The target is a bacterial Fe-S metabolism associated domain-containing protein.

Target sequence: MRSAHHSEIQDIVDDFELLGDWDQRYQYLVELGEQMAPMNPADKIDANRVMECMSTVHISARPIDGDADGRLEFDGDCDTAIIKGVVALLVELFSGKSRSEIADLDVDALFEGLKLEEHLSPNRHVGVYAIVNKMKQQAAAL

Starting binder sequence: SREKRRQRRLRFMEKTFDEQVKKGLTPEVRERFKELIEQVKTGDEEEQRLAFKLFFELVRELR

Co-folded model of the target and the binder:
């Protein structure tokens, strides 16, 4: 009944809800961004930039070497704390999945569950969807 | 994965605990925070979930 992708998104949403108010949820996102593995500077090129974002956002994807299921690894970076937190969450969610699993991710359910539209400016809200679209495009191209 | 979820919870709890210590905690409250962190380190999913919830309830009570 429950798919691994749906269950993982619901796990993230559930933990967000346990934090209570937005101040703690905001700090959680900031901390996720701070703990994200540094992106290789060689990958911070314009081809990897999410141009729709007002923040500087880079995302890269690559196949996991020797993986029989064609699973991918993502990395990312951003120069603003809250969007970096969203990038960290998406990188964690997308990494370790195949192209078809990534295509089927219901990121609307994720962002709705996190209440991002209510708490991010319209420009930032548009920007986070652009990041998702970039990640899905990268997966499809590989 | 369940281990990724445990580590996400722990990293935030430990960072938040460090911030609370800077504000000054009674020994009893400090020990309570440590107990909840330990429950996430060692507990099953249900124990982790409850400990995570109770940890941030305590943070809100101290504001």
């Amino acid at each position: 009944m429950r798919s691994a992708h749906h269950s993982e998104i619901q796990d993230i949403v559930d933990d967000f809800e346990l934090l209570g108010d937005w101040d703690q949820r905001y700090q959680y996102l900031v901390e996720l961004g701070e703990q994200m593995a540094p992106m290789n500077p060689a990958d911070k090129i314009d081809a990897n930039r999410v141009m729709e974002c007002m923040s500087t956002v880079h995302i890269s994807a690559r196949p996991i070497d020797g993986d029989a299921d064609g699973r991918l690894e993502f990395d990312g970076d951003c120069d603003t704390a809250i969007i970096k937190g969203v990038v960290a969450l998406l990188v964690e969610l997308f990494s370790g999945k195949s192209r078809s699993e990534i295509a089927d991710l219901d990121v609307d359910a994720l962002f709705e569950g996190l209440k991002l539209e209510e708490h991010l400016s319209p420009n930032r809200h548009v920007g986070v969807y652009a990041i998702v679209n970039k990640m899905k495009q990268q997966a499809a191209a590989l | 994965s369940r281990e990724k979820r445990r580590q996400r919870r722990l990293r935030f709890m430990e960072k938040t605990f460090d911030e609370q210590v800077k504000k000054g905690l009674t020994p009893e409250v400090r020990e309570r925070f440590k107990e909840l962190i330990e429950q996430v380190k060692t507990g099953d999913e249900e124990e982790q979930r409850l400990a995570f919830k109770l940890f941030f309830e305590l943070v809100r009570e101290l504001r």

All structures and outcomes here are computed rather than measured, so experiments might show different effects on binding.

The first mutant is R11S/D18R. In the binder's first helix, R11 rests against the target's Q35, while D18 has no steady target contact. Predicted affinity is essentially unchanged, and the starting design remains the parent. S11 hydrogen-bonds to target E31, R18 finds no partner, and binder K4 loses touch with target E92. The new hydrogen bond may simply offset the lost packing.

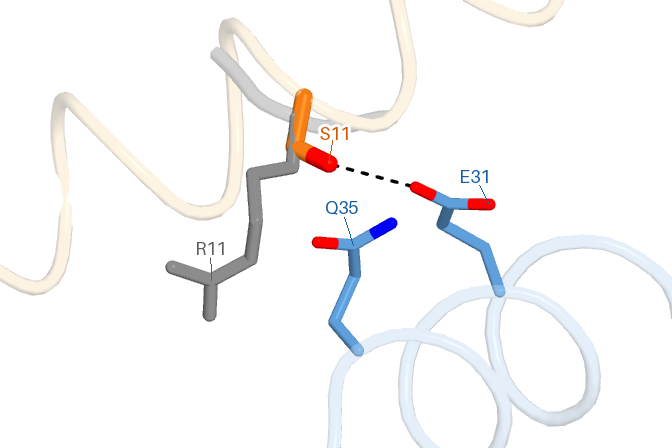
R11S near target E31 and Q35, with the old side chain in gray, the new one in orange and target residues in blue. Only one of the repeated predictions is pictured each time, with dashes for its possible hydrogen bonds; the text counts only contacts that most of the models share.

R8N/R11S pairs the same serine with a change at R8, which lies against target L32 and forms a salt bridge with target E92. By the score, it is level with the parent and is not kept. N8 gives up the salt bridge but contacts the target's Y28 and L32, while S11 reaches E31 and Q35. Neither long arginine seems essential.

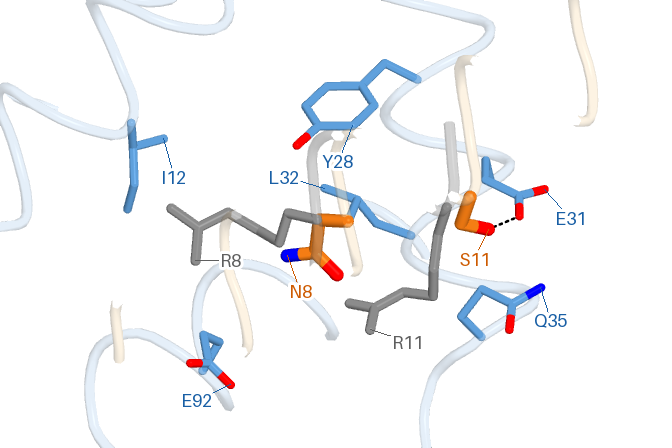
R8N and R11S with target Y28, E31, L32, Q35 and E92.

R11S/F33M again replaces the arginine beside target Q35, along with a helix 2 phenylalanine that has no steady target contact. This mutant outperforms the parent in silico and takes its place. S11 hydrogen-bonds to target E31, M33 stays off the interface, and binder R63 gains a salt bridge to target D23. The methionine might subtly adjust the helical bundle, but neither mutation is tested alone.

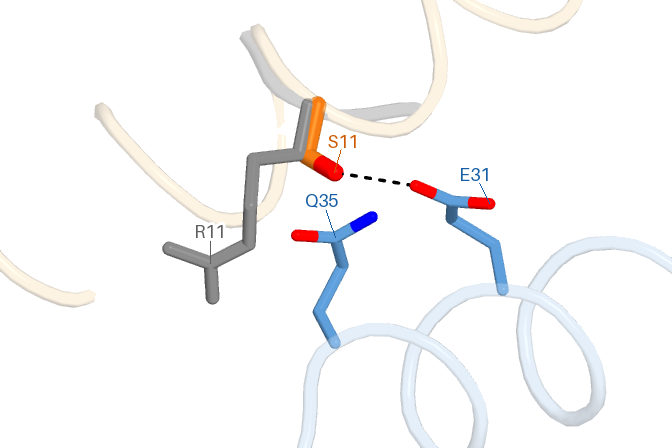
R11S beside target E31 and Q35.

In R5T/R49S, the outgoing R5 forms salt bridges with the target's D11 and D15, and R49, in helix 3, leans on target L18. The pair is predicted to leave binding about the same, so the parent stays. T5 hydrogen-bonds to target D11, and S49 only grazes L18. Binder S1, K4 and R8 pick up target E8 as R8 leaves E92, which may compensate for the losses.

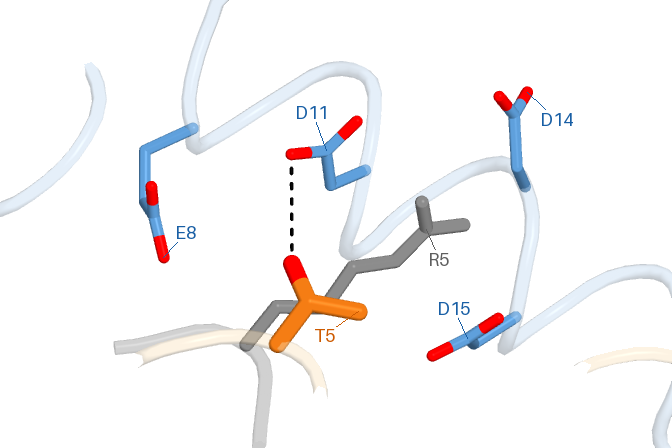
R5T with target E8, D11, D14 and D15.

F52H/R63K changes a helix 3 ring that covers target D15, L18 and L19, and the terminal arginine that pairs with target D21 and D23. Predicted affinity decreases sharply. The binder shifts, H52 retains only D15, and K63 holds neither aspartate. Histidine is probably too polar for the two leucines, though the lost salt bridges could matter as well.

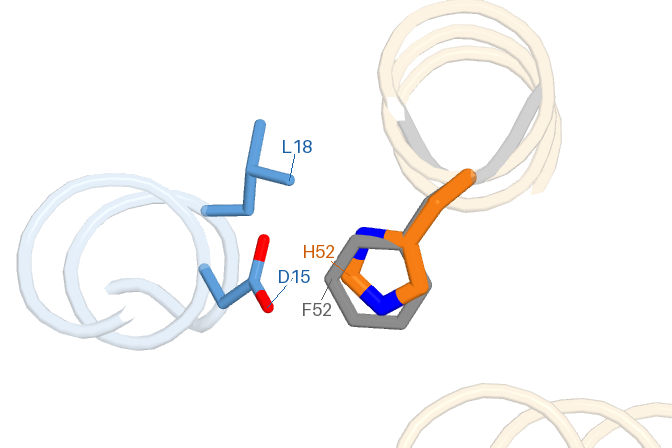
F52H near target D15 and L18, with the old binder laid onto the new pose.

K22A/R32K alters one residue in helix 1 and one in helix 2, neither in steady contact with the target. The mutant is superior by the score and becomes the parent. The new residues make no steady target contacts either, so the interface does not explain the gain. Alanine favors helices and might stabilize the binder, but that is a guess.

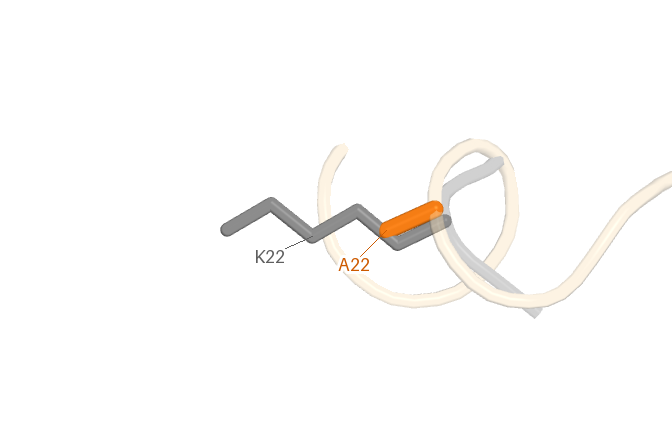
K22A, with no target residue close enough to be drawn.

R9A/R60D removes two arginines. R9 forms a salt bridge with target D15, while R60, late in helix 3, hydrogen-bonds to target Q24 and the backbone of L19. The combination is predicted to weaken binding greatly. A9 reaches nothing, and D60 puts a negative charge near target D21. Lost attraction and new repulsion probably both count against it on this acidic surface.

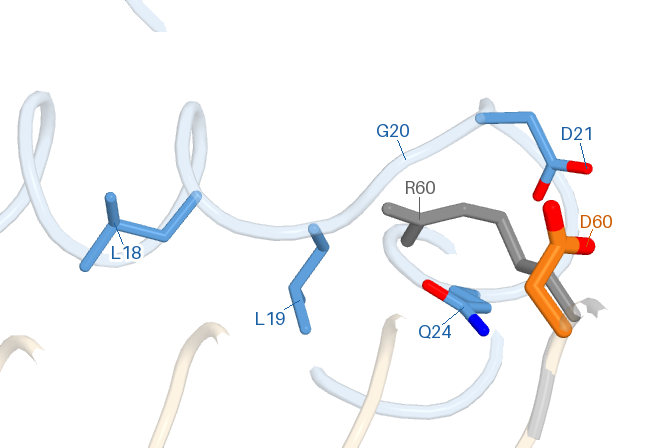
R60D with target L19, G20, D21 and Q24.

Next comes R8K/R63A, replacing the arginine at target L32 and E92 and the one at target D21 and D23. It underperforms the parent in silico. K8 preserves the old packing and salt bridge, and binder K4 adds its own bridge to E92, but A63 has no steady contact. That makes the missing terminal salt bridges the likelier cause.

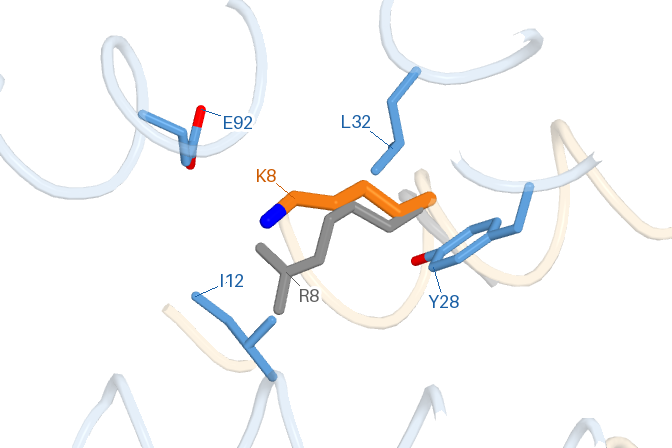
R8K with target I12, Y28, L32 and E92.

S1D/R63D puts aspartate at both ends of the binder, where S1 has no steady partner and R63 pairs with target D21 and D23. This is predicted to impair binding severely. D1 only brushes target E8, and D63 loses both salt bridges. Each mutation brings negative charge toward acidic target residues, which may explain a larger drop than in the mutant carrying R63A.

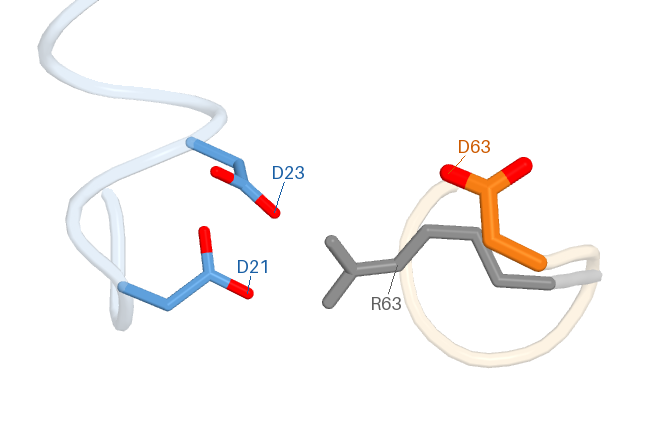
R63D beside target D21 and D23.

F12K/F52M replaces two aromatic residues. F12, in helix 1, nestles among target L19, Q27, Y28 and E31, and F52 covers target D15, L18 and L19. The mutant is far inferior by the score. The model cannot place it reliably, so new contacts cannot be read. Both rings meet L19, and flexible chains, one of them charged, are probably poor substitutes on that hydrophobic patch.

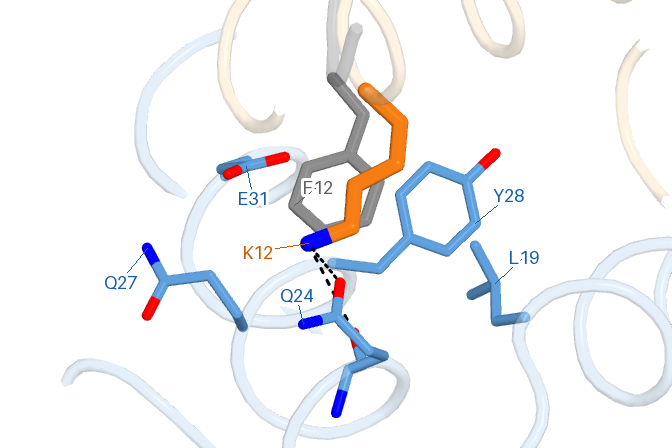
F12K with target L19, Q24, Q27, Y28 and E31.

R49L/R60L swaps out the arginine lying on target L18 and the one hydrogen-bonded to target L19 and Q24. A large decrease in predicted affinity follows. L49 hardly meets L18, while L60 sits against target G20 and Q24 without hydrogen bonds. Since the earlier mutant with R49S was tolerated, the loss of charge and hydrogen bonding at position 60 is the stronger suspect.

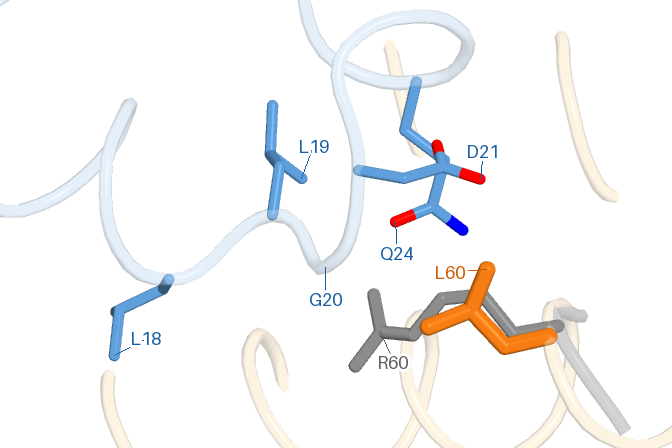
R60L with target L18, L19, G20, D21 and Q24.

R8N/R49K revisits R8, which contacts target L32 and E92, and R49, which contacts target L18. The pair is predicted to strengthen binding and is carried forward as the new parent. N8 fits against target Y28 and L32 and now hydrogen-bonds to E92, while K49 keeps L18. Binder R5 and R60 lose some polar contacts. The compact amide may suit its site, but R8N brought no gain in its earlier pairing, so the credit cannot be divided.

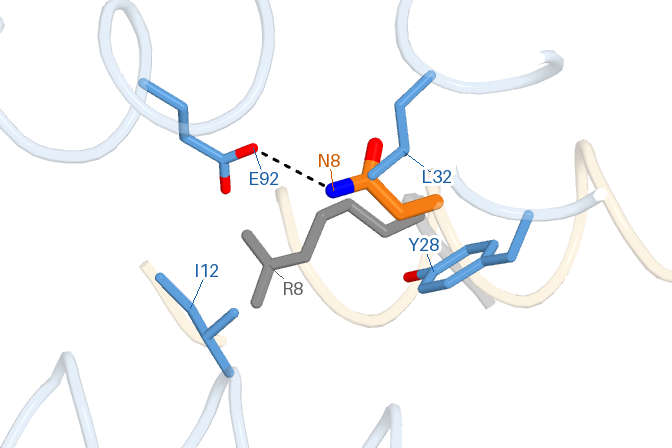
R8N among target I12, Y28, L32 and E92.

R9A/F12M takes away the salt bridge to target D15 and the ring that lies among target L19, Q27, Y28 and E31. In silico, it underperforms the parent by a wide margin. No dependable binding arrangement emerges. Methionine is hydrophobic but lacks a flat, rigid face, which may matter here, although R9A also appeared in an earlier large decline.

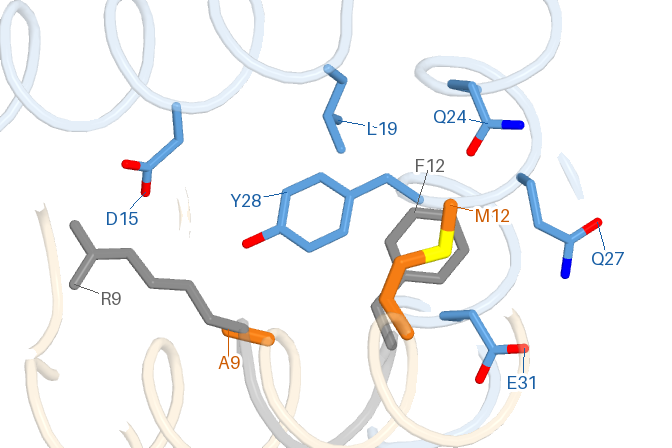
F12M and R9A with target D15, L19, Q27, Y28 and E31.

F56W/R60E changes neighbors on helix 3. F56 rests on target L19 and Q24, and R60 now lies along target G20 and hydrogen-bonds to Q24. Together, the mutations are predicted to impair binding heavily. W56 still touches L19 and Q24, whereas E60 has no steady partner. Reversing the charge near target D21 looks the likelier problem, echoing R60D, though the bulkier ring may contribute.

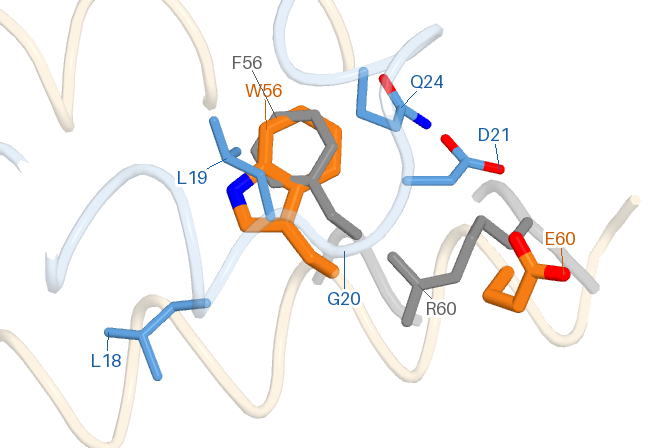
F56W and R60E with target L19, G20, D21 and Q24.

With R9V/F56L, the residues replaced are the partner of target D15 and the ring on target L19 and Q24. Predicted affinity decreases steeply. V9 only skims target D15 and Y28, and L56 contacts L18 and L19 but loses Q24. Binder E45 also ends up near the like-charged target D11. Valine cannot form the salt bridge, and leucine seems too small to span the ring's site.

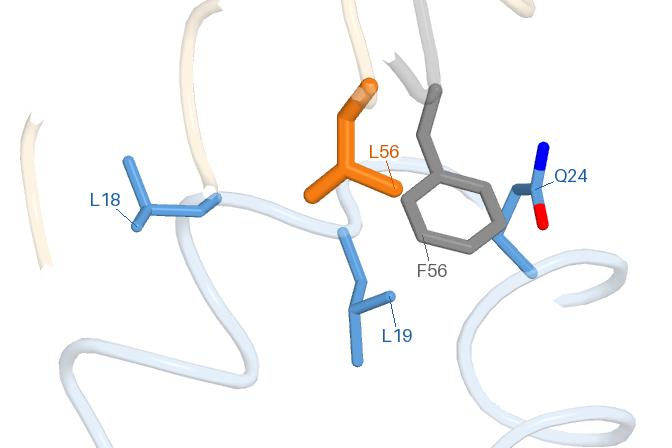
F56L near target L18, L19 and Q24.

F12Q/F56L removes two rings that share target L19, with F12 also reaching target Q27, Y28 and E31, and F56 reaching Q24. By the score, the result is greatly inferior. The binder adopts a different pose, in which Q12 keeps only L19 and L56 moves to target D14, E17 and L18. The rings probably help fix the binder's position on the target.

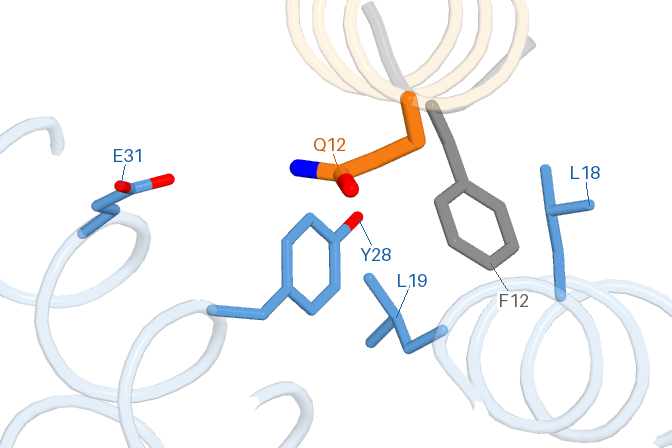
F12Q with target L18, L19, Y28 and E31, with the old binder laid onto the new pose.

K15T/V59F replaces a helix 1 lysine that forms salt bridges with target E31 and E34, and a helix 3 valine at the edge of target Q24. It is predicted to weaken binding. T15 hydrogen-bonds to E31 alone, and F59 settles against Q24 while binder F56 loses its backbone hydrogen bond to that residue. The extra packing apparently does not repay the lost polar contacts.

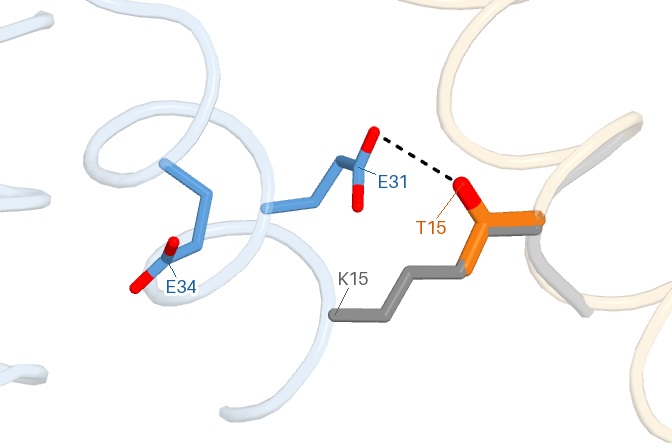
K15T beside target E31 and E34.

S11P/R60V changes the serine hydrogen-bonded to target E31 and the arginine at target G20 and Q24. The mutant underperforms in silico. P11 touches target Q35, V60 scarcely reaches D21 and Q24, and binder K15 loses its salt bridge to target E34. Proline may distort helix 1, and valine offers none of arginine's charge or hydrogen bonding.

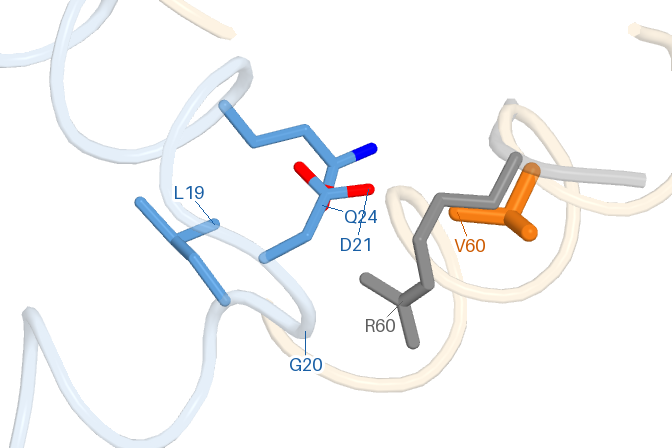
R60V with target L19, G20, D21 and Q24.

F12Y/K53F adds a hydroxyl to the ring among target L19, Q27, Y28 and E31, and replaces a helix 3 lysine lying on target L18. Predicted affinity decreases. Y12 keeps the ring's contacts and adds a hydrogen bond to the backbone of target Q24, while F53 still touches L18, so the contacts do not explain the decline. Burying a hydroxyl or losing a positive charge could be responsible.

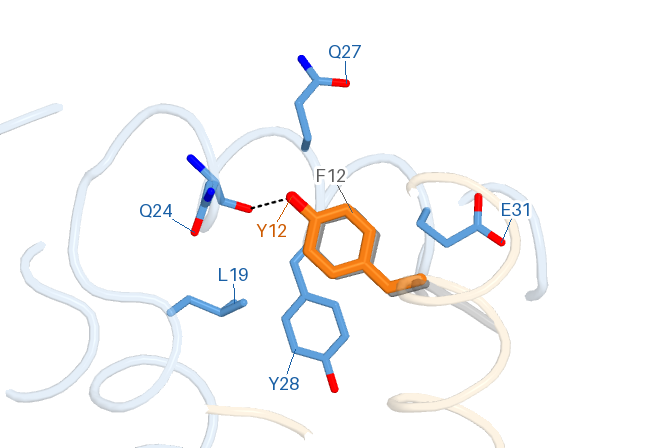
F12Y with target L19, Q24, Q27, Y28 and E31.

The best design overall is the parent established by R8N/R49K, carrying R8N/R11S/K22A/R32K/F33M/R49K relative to the start. It is far superior to the starting design by the score, and its interface is modelled with confidence.

Final binder sequence: SREKRRQNRLSFMEKTFDEQVAKGLTPEVREKMKELIEQVKTGDEEEQKLAFKLFFELVRELR

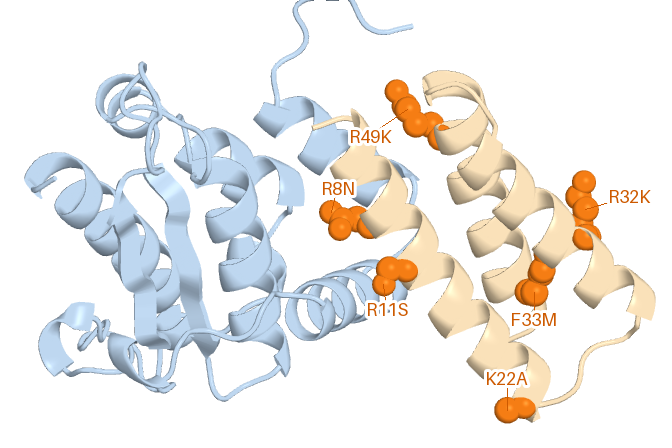
The whole final complex, with the target in pale blue, the binder in pale orange and side chains that differ from the start as orange spheres.

For this target, the predictions favor an aromatic center surrounded by positive charge. Binder F12, F52 and F56 gather around target L19 and extend to L18, Q24 and Y28. Every mutant that replaces one of them fares worse, so phenylalanine is the best-supported choice, bearing in mind that all mutations were made in pairs.

Around that center, the predictions favor binder R9 for target D15, K15 for target E31 and E34, R60 for target G20 and Q24, and R63 for target D21 and D23. Small polar residues suit binder positions 8 and 11, where asparagine and serine hydrogen-bond to target E92 and E31. Lysines at binder 49 and 53 cover target L18, and positions 5 and 49 appear to allow some variation.

The changes to avoid, on these predictions, are acidic residues at binder 60 or 63, aliphatic replacements for R9 or R60, and nonaromatic or polar substitutes for the three central phenylalanines.